# Minibinder interface with a Lactococcus nitroreductase domain

## The starting design

The target is a nitroreductase domain-containing protein from Lactococcus, possibly just one domain of it, and the binder is a 93-residue minibinder. All structures and binding outcomes here come from computation, not experiment.

Target sequence: MGDLSLILKAGLAAPSGKNLQECNLVVLIEERSISKTIQTIEKAKNIERYTGFYRAPVLVLVCAPREAVYGTQDSACIIENILIAATSLKLGGTWNNQLTTISDNKDVINLLSNFGITSNYKVYGTILLGYPLFNESKEKQIDAKNRISYIT

Starting design: SKLSKADKYKGKLYIIDDDGEESEISFKEVLEDIKDDKILYLVIPNGGEGGNYRLKINVVNEDGEEKDYKYKFDTEQDLDDFIEAFLDVIFDQ

Backbone model:
């Protein structure tokens, strides 16, 4: 985790729409804060056990105003920069959307409020960071759906 | 120890109290404030009102009591340098 600062810096360097830097990063470092997040998901979804964080030791919540014009685009750039930086440092990184899909739930809003993120913000994505995640990634194969066109 | 690394950050930094008053503090004093605590999470605001180079560090003591420390920096580089130095200290144990 000595490279966490480089990973976070890469995320914050991401481009934003009209150069508006509206995203806030909440970096959950300690298992107590991660457990609170898990318990919030379990309560919001009425389930007994959420395992989608794969015991990752660090979570990064990408938060921005609900009304941000480019919130989805900006957060995606932040998340992808963090994932690439993590890979370059031989760390595991995974994009998780659980909090995003339930971001309107009152328990999620309260969780973020306890982190100091006001209710006019929501989570646009979560990054799971750690060693070793189960992904020993291979080079992605480009399929026909990702066509390239050349203009001559 | 954490205090042996007190010179890893040499820029200016300010602590913001509960009333919003800013006062200059040294990196050594930051490390002293939290020496017996566990770091739970950081909040790194990106953009927004009032200068925008801020950082919140939430900690918990042995009794389970949480406390927020809010810091401000003059430049983005100072914030980046602080985060690097701070994370080096807390993860180098």
């Amino acid at each position: 985790m000595g490279d966490l600062s480089l990973i976070l810096k890469a995320g914050l360097a991401a481009p934003s729409g009209k150069n508006l830097q509206e995203c806030n990063l909440v970096v959950l470092i300690e298992e107590r804060s991660i457990s609170k997040t898990i318990q919030t998901i379990e309560k919001a979804k009425n389930i007994e056990r959420y395992t989608g964080f794969y015991r990752a030791p660090v979570l990064v919540l990408v938060c921005a105003p609900r009304e941000a014009v480019y919130g989805t685009q900006d957060s995606a750039c932040i998340i992808e920069n963090i994932l690439i930086a993590a890979t370059s440092l031989k760390l595991g990184g995974t994009w998780n959307n659980q909090l995003t899909t339930i971001s309107d739930n009152k328990d999620v809003i309260n969780l973020l409020s306890n982190f100091g993120i006001t209710s006019n913000y929501k989570v646009y994505g979560t990054i799971l960071l750690g060693y070793p995640l189960f992904n020993e990634s291979k080079e992605k194969q480009i399929d026909a759906k990702n066509r390239i066109s050349y203009i001559t | 120890s954490k205090l042996s690394k007190a010179d890893k950050y040499k820029g200016k930094l300010y602590i913001i109290d509960d009333d919003g008053e800013e006062s200059e503090i040294s990196f050594k004093e930051v490390l002293e404030d939290i020496k017996d605590d566990k770091i739970l999470y950081l909040v790194i605001p990106n953009g927004g009102e009032g200068g925008n180079y801020r950082l919140k560090i939430n900690v918990v003591n042995e009794d389970g009591e949480e406390k927020d420390y809010k810091y401000k920096f003059d430049t983005e580089q100072d914030l980046d340098d602080f985060i690097e130095a701070f994370l080096d200290v807390i993860f180098d144990q």

The binder's strand 3 lies along an exposed target strand, with backbone hydrogen bonds from binder Leu40, Leu42, Ile44, Asn46 and Gly47 to the target stretch between Gln21 and Glu30. Binder Tyr41 rests against target Leu28 and Phe115, and binder Lys38 forms a salt bridge with target Glu30. Alongside, the binder's helix 2 covers the target's N-terminal helix using Asp80, Glu84, Leu87 and Phe91.

Each variant is built on and compared with the working design, the best one so far.

## The rim and strand 3

The first variant combines E66I and F91L. Binder Glu66, on strand 5, forms a salt bridge with target Lys36, and binder Phe91 sits against target Met1 and Ile29. In silico, the variant's affinity declines relative to the starting design, and it is dropped. No reliable pose emerges. Losing a charge pair and shrinking a hydrophobic side chain could each be responsible.

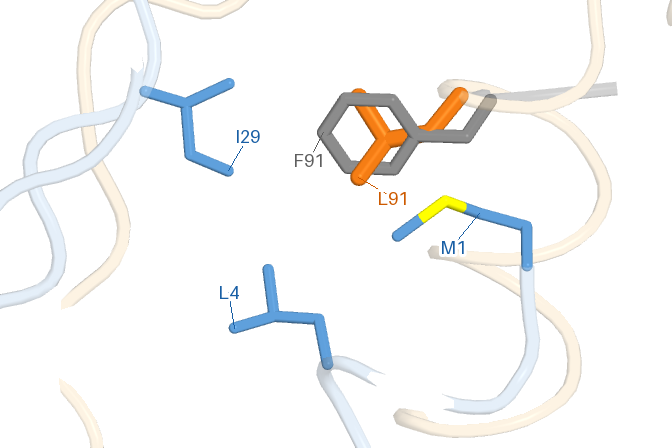
F91L beside target Met1, Leu4 and Ile29, with the old side chain gray, the new one orange and the target's residues blue. The close-ups each come from a single predicted structure, whose polar contacts are dashed; some don't hold up in repeat predictions, and the text doesn't count them.

Next come I39R and N46S, both on strand 3. Binder Ile39 grazes target Ile29 and Glu30, while binder Asn46 contacts target Leu12 and Cys23 and pairs with the Cys23 backbone. Carrying these substitutions, the modelled complex appears far less stable, so neither is kept. The pose is again uncertain. A charge at 39 may disturb the paired strand, or serine may fill too little space at 46.

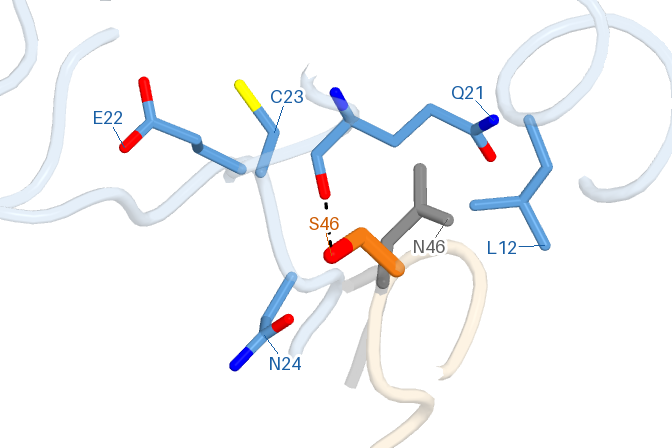
N46S with target Leu12 and the Gln21 to Asn24 stretch.

## Around target Leu12 and the periphery

G64M and E76K are made together. Binder Gly64 only brushes target Arg32, and binder Glu76, on helix 2, has no lasting target contact. After these substitutions, the binder is predicted to bind tighter, and the variant becomes the working design. Met64 still only brushes Arg32, Lys76 comes lightly against target Leu12 and Gln21, and binder Asp80 loses its contact with target Lys9. Such faint new contacts do not reveal which substitution helps.

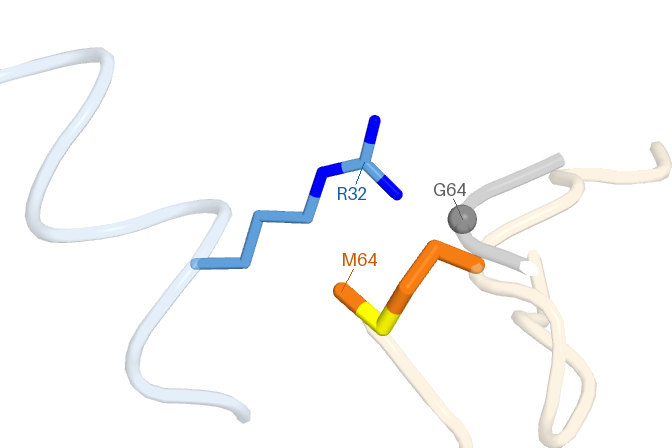
G64M next to target Arg32.

N46Y replaces the binder asparagine that touches target Leu12 and pairs with the Cys23 backbone. Should it be adopted, the target is expected to be held about equally tightly, so Asn46 stays. The tyrosine retains those interactions, reaches target Ala14, Ser16, Cys23 and Ile78, and hydrogen-bonds to the Ala14 backbone. Binder Met64 also settles against target Arg32. These extra contacts bring no evident gain.

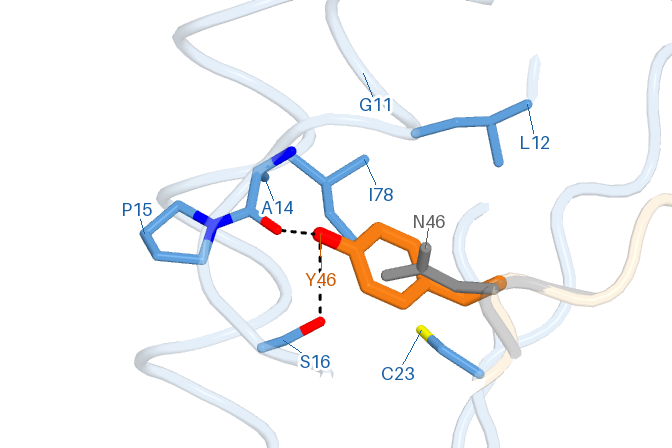
N46Y among target Leu12, Ala14, Ser16, Cys23 and Ile78.

D80L changes a helix 2 aspartate that now just skims target Leu12. As long as it is included, the binder is predicted to outbind the working design by a wide margin, and it is carried forward. Leu80 nestles against target Lys9 and Leu12, while binder Lys76 and the Gly47 backbone gain hydrogen bonds to target Gln21. Leucine probably suits the nonpolar surface formed by Leu12 and the stem of Lys9, where a carboxylate would be costly to strip of water.

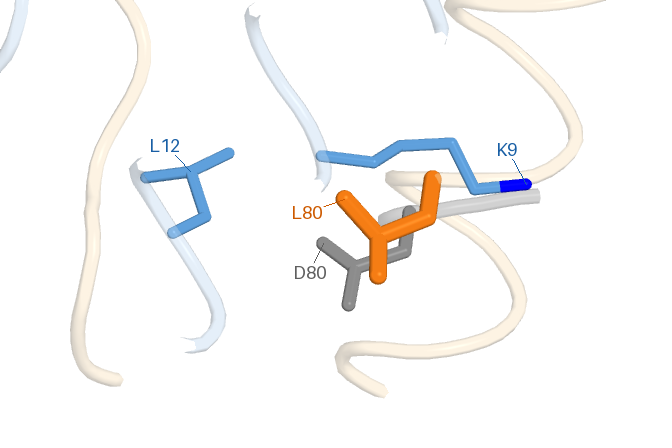
D80L beside target Lys9 and Leu12.

D33K and D68Q alter binder aspartates on helix 1 and strand 5, neither in steady contact with the target. Upon these substitutions, the complex is predicted to form about as readily, and the working design is unchanged. The new side chains also stay clear of the target. The salt bridge from binder Lys38 to target Glu30 and the hydrogen bond from binder Lys56 to the target Phe115 backbone disappear, apparently at little cost.

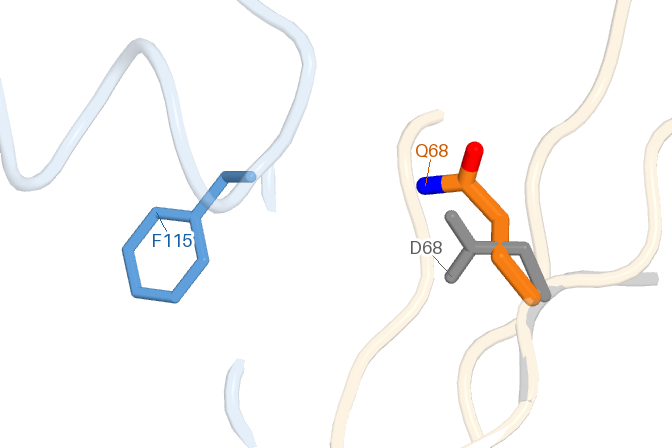
D68Q shown with target Phe115.

## The Gln21 loop and helix 2

One variant pairs G47D with E84D. Binder Gly47 makes a backbone hydrogen bond with target Gln21, and binder Glu84 lies against target Ser5 and forms a salt bridge with Lys9. The variant's computed affinity falls below that of the working design, and it is set aside. Asp84 keeps the salt bridge, contacts Lys9 and hydrogen-bonds to Ser5, but Asp47 merely grazes Gln21. Binder Lys76 loses its bond to Gln21, and binder Glu66 loses contact with target Arg32. The disruption at Gln21 points toward position 47.

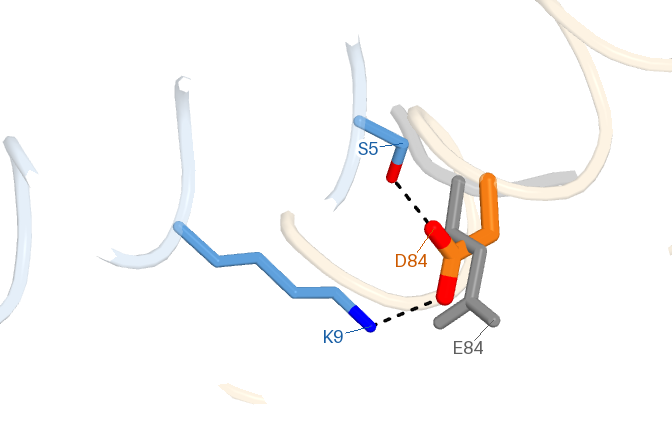
E84D beside target Ser5 and Lys9.

G47D is then made alone, replacing the same glycine bonded to target Gln21. With it, the modelled complex appears less stable, so Gly47 stays. Asp47 only brushes target Glu22, and binder Asn46 and Lys76 lose their interactions with Gln21, although Lys76 gains contact with target Leu12. G47D is thus enough to cause a decline. Glycine may permit a close backbone approach that aspartate hinders, especially near the negative charge of Glu22.

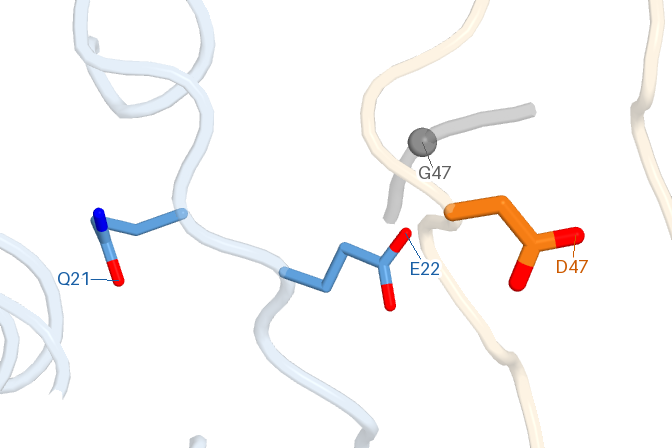
G47D near target Gln21 and Glu22.

K76E restores the starting residue where binder Lys76 now hydrogen-bonds to target Gln21 and the Leu12 backbone. After K76E, the binder is predicted to bind more loosely, and the lysine is retained. Glu76 makes only glancing contact with Leu12. Binder Asn46 and Gly47 let go of Gln21, and binder Glu66 of target Arg32. Lysine can donate a hydrogen bond to a backbone carbonyl whereas glutamate cannot, which likely explains the preference and suggests that E76K contributed to the earlier gain.

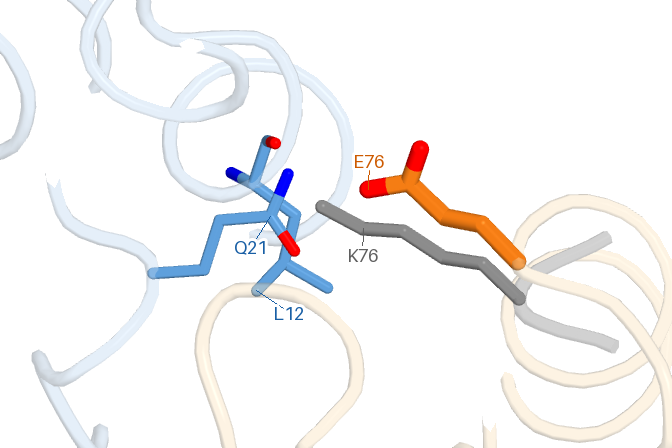
K76E near target Leu12 and Gln21.

N46Y returns, now with Leu80 present and binder Asn46 touching target Leu12 and Gln21 while pairing with the Cys23 backbone. If it is adopted, the predicted hold on the target is about the same, and it is not taken up. The modelled pose differs, however: Tyr46 lies loosely near target Asn24, Phe115 and Gly116, and binder Gly47 and Lys76 lose their bonds to Gln21. These contacts do not explain the even outcome.

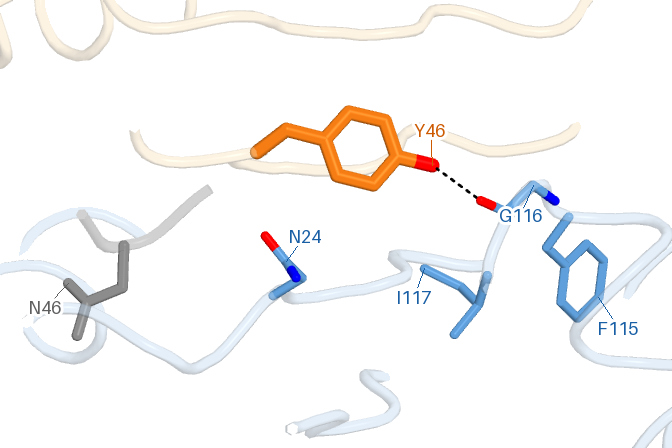
N46Y near target Asn24, Phe115 and Gly116, with the old binder laid onto the new pose.

## Along the paired strand

I39L is combined with K76E. Binder Ile39 lightly touches target Ile29 and Glu30, and binder Lys76 bonds to target Gln21 and the Leu12 backbone. With both included, the binder is expected to underperform the working design badly, and neither is kept. Leu39 rests against Ile29, but Glu76 only skims Leu12. Binder Glu84 loses its salt bridge to target Lys9, and binder Leu87 and Glu66 lose contact with target Ser5 and Arg32, respectively. The drop exceeds that of K76E alone, so I39L probably adds a cost, perhaps because β-branched isoleucine better supports a strand.

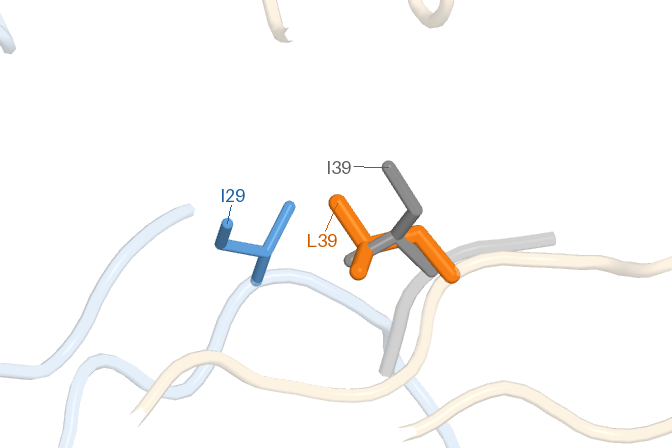
I39L beside target Ile29.

I44N changes the binder isoleucine whose backbone pairs with target Leu25. Upon I44N, the complex is predicted to form far less readily, so Ile44 stays. The variant has no dependable pose. Asparagine offers the same backbone groups, so the likely trouble is its side chain, which is polar, favors strands less, and would lie near target Leu8, Leu12 and Val27.

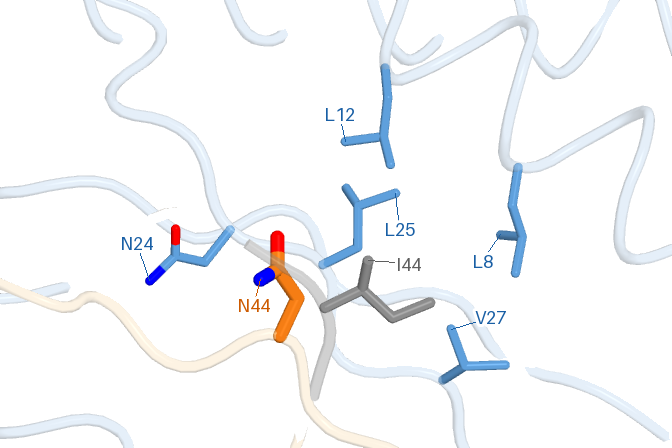
I44N among target Leu8, Leu12, Asn24, Leu25 and Val27.

P45Q comes with V59S. Binder Pro45 has faint contacts with target Leu12, Cys23 and Asn24, and binder Val59, on strand 4, has no steady ones. In silico, the variant's affinity improves, and it becomes the working design. Gln45 lies against Asn24, while Ser59 remains off the interface. Binder Asn46 now hydrogen-bonds to target Gln21 in place of its looser contact there and its pairing with Cys23. Binder Glu84 fits closer to target Lys9, and binder Glu66 loses its salt bridge to target Lys36. Removing proline may relax the strand, though neither substitution is tested alone.

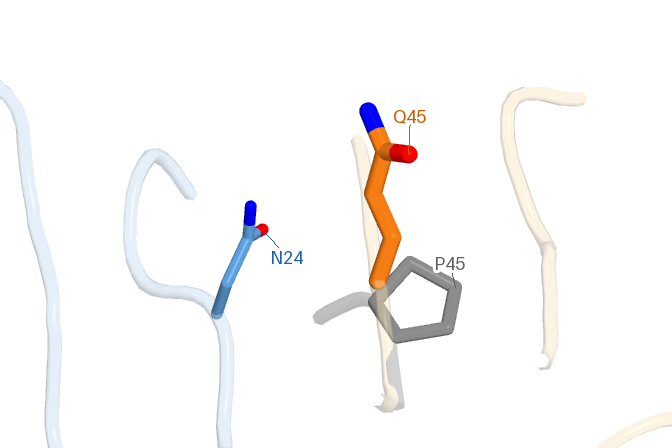
P45Q beside target Asn24.

## The N-terminal helix and the end of strand 3

L87H replaces a binder leucine seated against target Leu4 and Ser5. Carrying L87H, the complex appears less stable in the model, and Leu87 is kept. His87 touches the same residues plus target Gly2. Binder Tyr41 and Ile83 gain contact with target Ser33 and Ser5, respectively, and the Glu66 salt bridge returns, but binder Glu84 no longer fits closely against Ser5 and Lys9. A polar ring probably suits the Leu4 surface less well than leucine does.

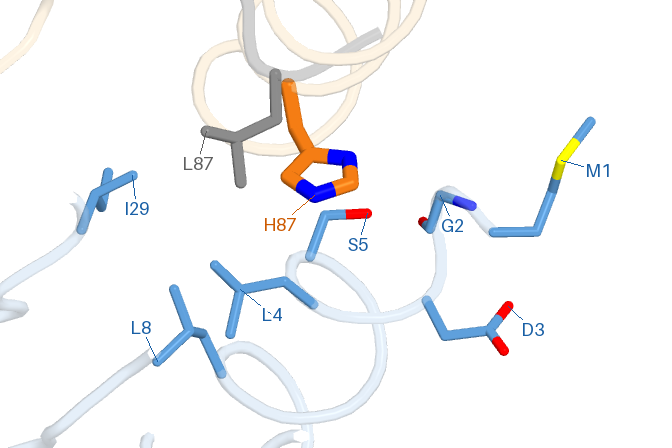
L87H beside target Gly2, Leu4 and Ser5.

N46Y is also combined with E84D. Binder Asn46 touches target Leu12 and hydrogen-bonds to Gln21, while binder Glu84 contacts target Ser5 and forms a salt bridge with Lys9. After both substitutions, the binder is predicted to bind much as before, and the working design stands. Tyr46 touches Leu12 and pairs with the target Cys23 backbone. Asp84 hydrogen-bonds to Ser5 and keeps the salt bridge, suggesting that either acid can serve here.

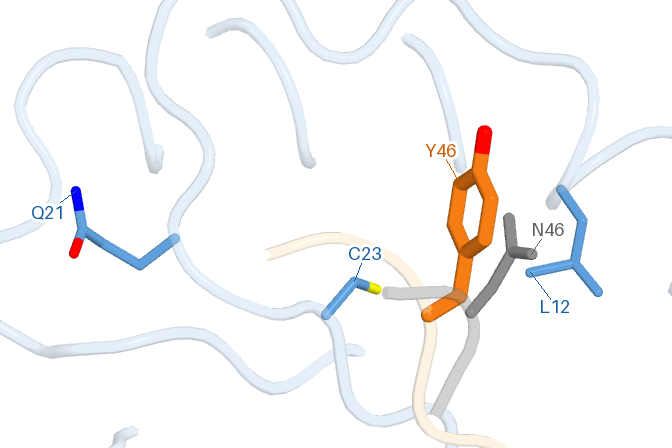
N46Y with target Leu12, Gln21 and Cys23.

## The complete interface

The best design overall carries P45Q, V59S, G64M, E76K and D80L. It is predicted to bind far better than the starting design, with a confidently modelled interface.

Final design: SKLSKADKYKGKLYIIDDDGEESEISFKEVLEDIKDDKILYLVIQNGGEGGNYRLKINSVNEDMEEKDYKYKFDTKQDLLDFIEAFLDVIFDQ

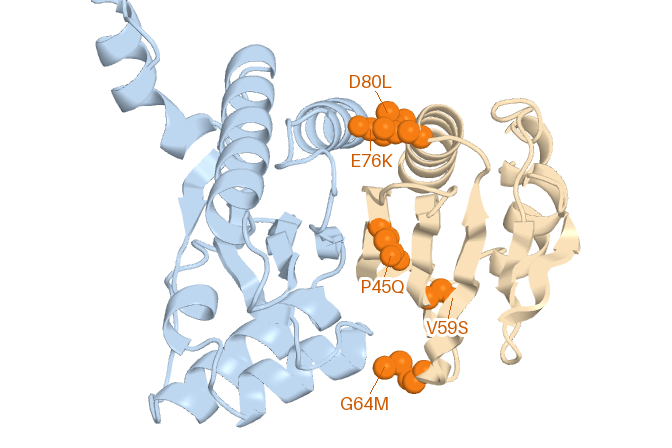
The whole final complex, with the target pale blue, the binder pale orange and the side chains that differ from the start as orange spheres.

## What the target wants

The predictions favor a binder strand that pairs, through Leu40, Leu42 and Ile44, with the target backbone from Leu25 to Glu30. Binder position 44 calls for a hydrophobic strand former such as isoleucine rather than asparagine. Isoleucine also looks safest at 39, although its replacements were tested only in pairs. Glutamine at 45 is favored together with Ser59, position 46 accepts asparagine or tyrosine, and glycine is preferred to aspartate at 47. Binder Tyr41 covers target Leu28 and Phe115 but was never varied.

On the binder's helix 2, the predictions favor nonpolar side chains over the target's N-terminal helix: leucine at 80 against Lys9 and Leu12, the largest gain, and leucine rather than histidine at 87 against Leu4. Phe91 covers target Met1 and Ile29, though its contribution is not isolated. An acid at 84 complements target Lys9, and lysine at 76 supplies a hydrogen bond to the target Leu12 backbone.

The main things to avoid are acids at binder positions 47, 76 and 80 and polar side chains at 44 and 87. Additional contacts alone do not reliably improve predicted binding.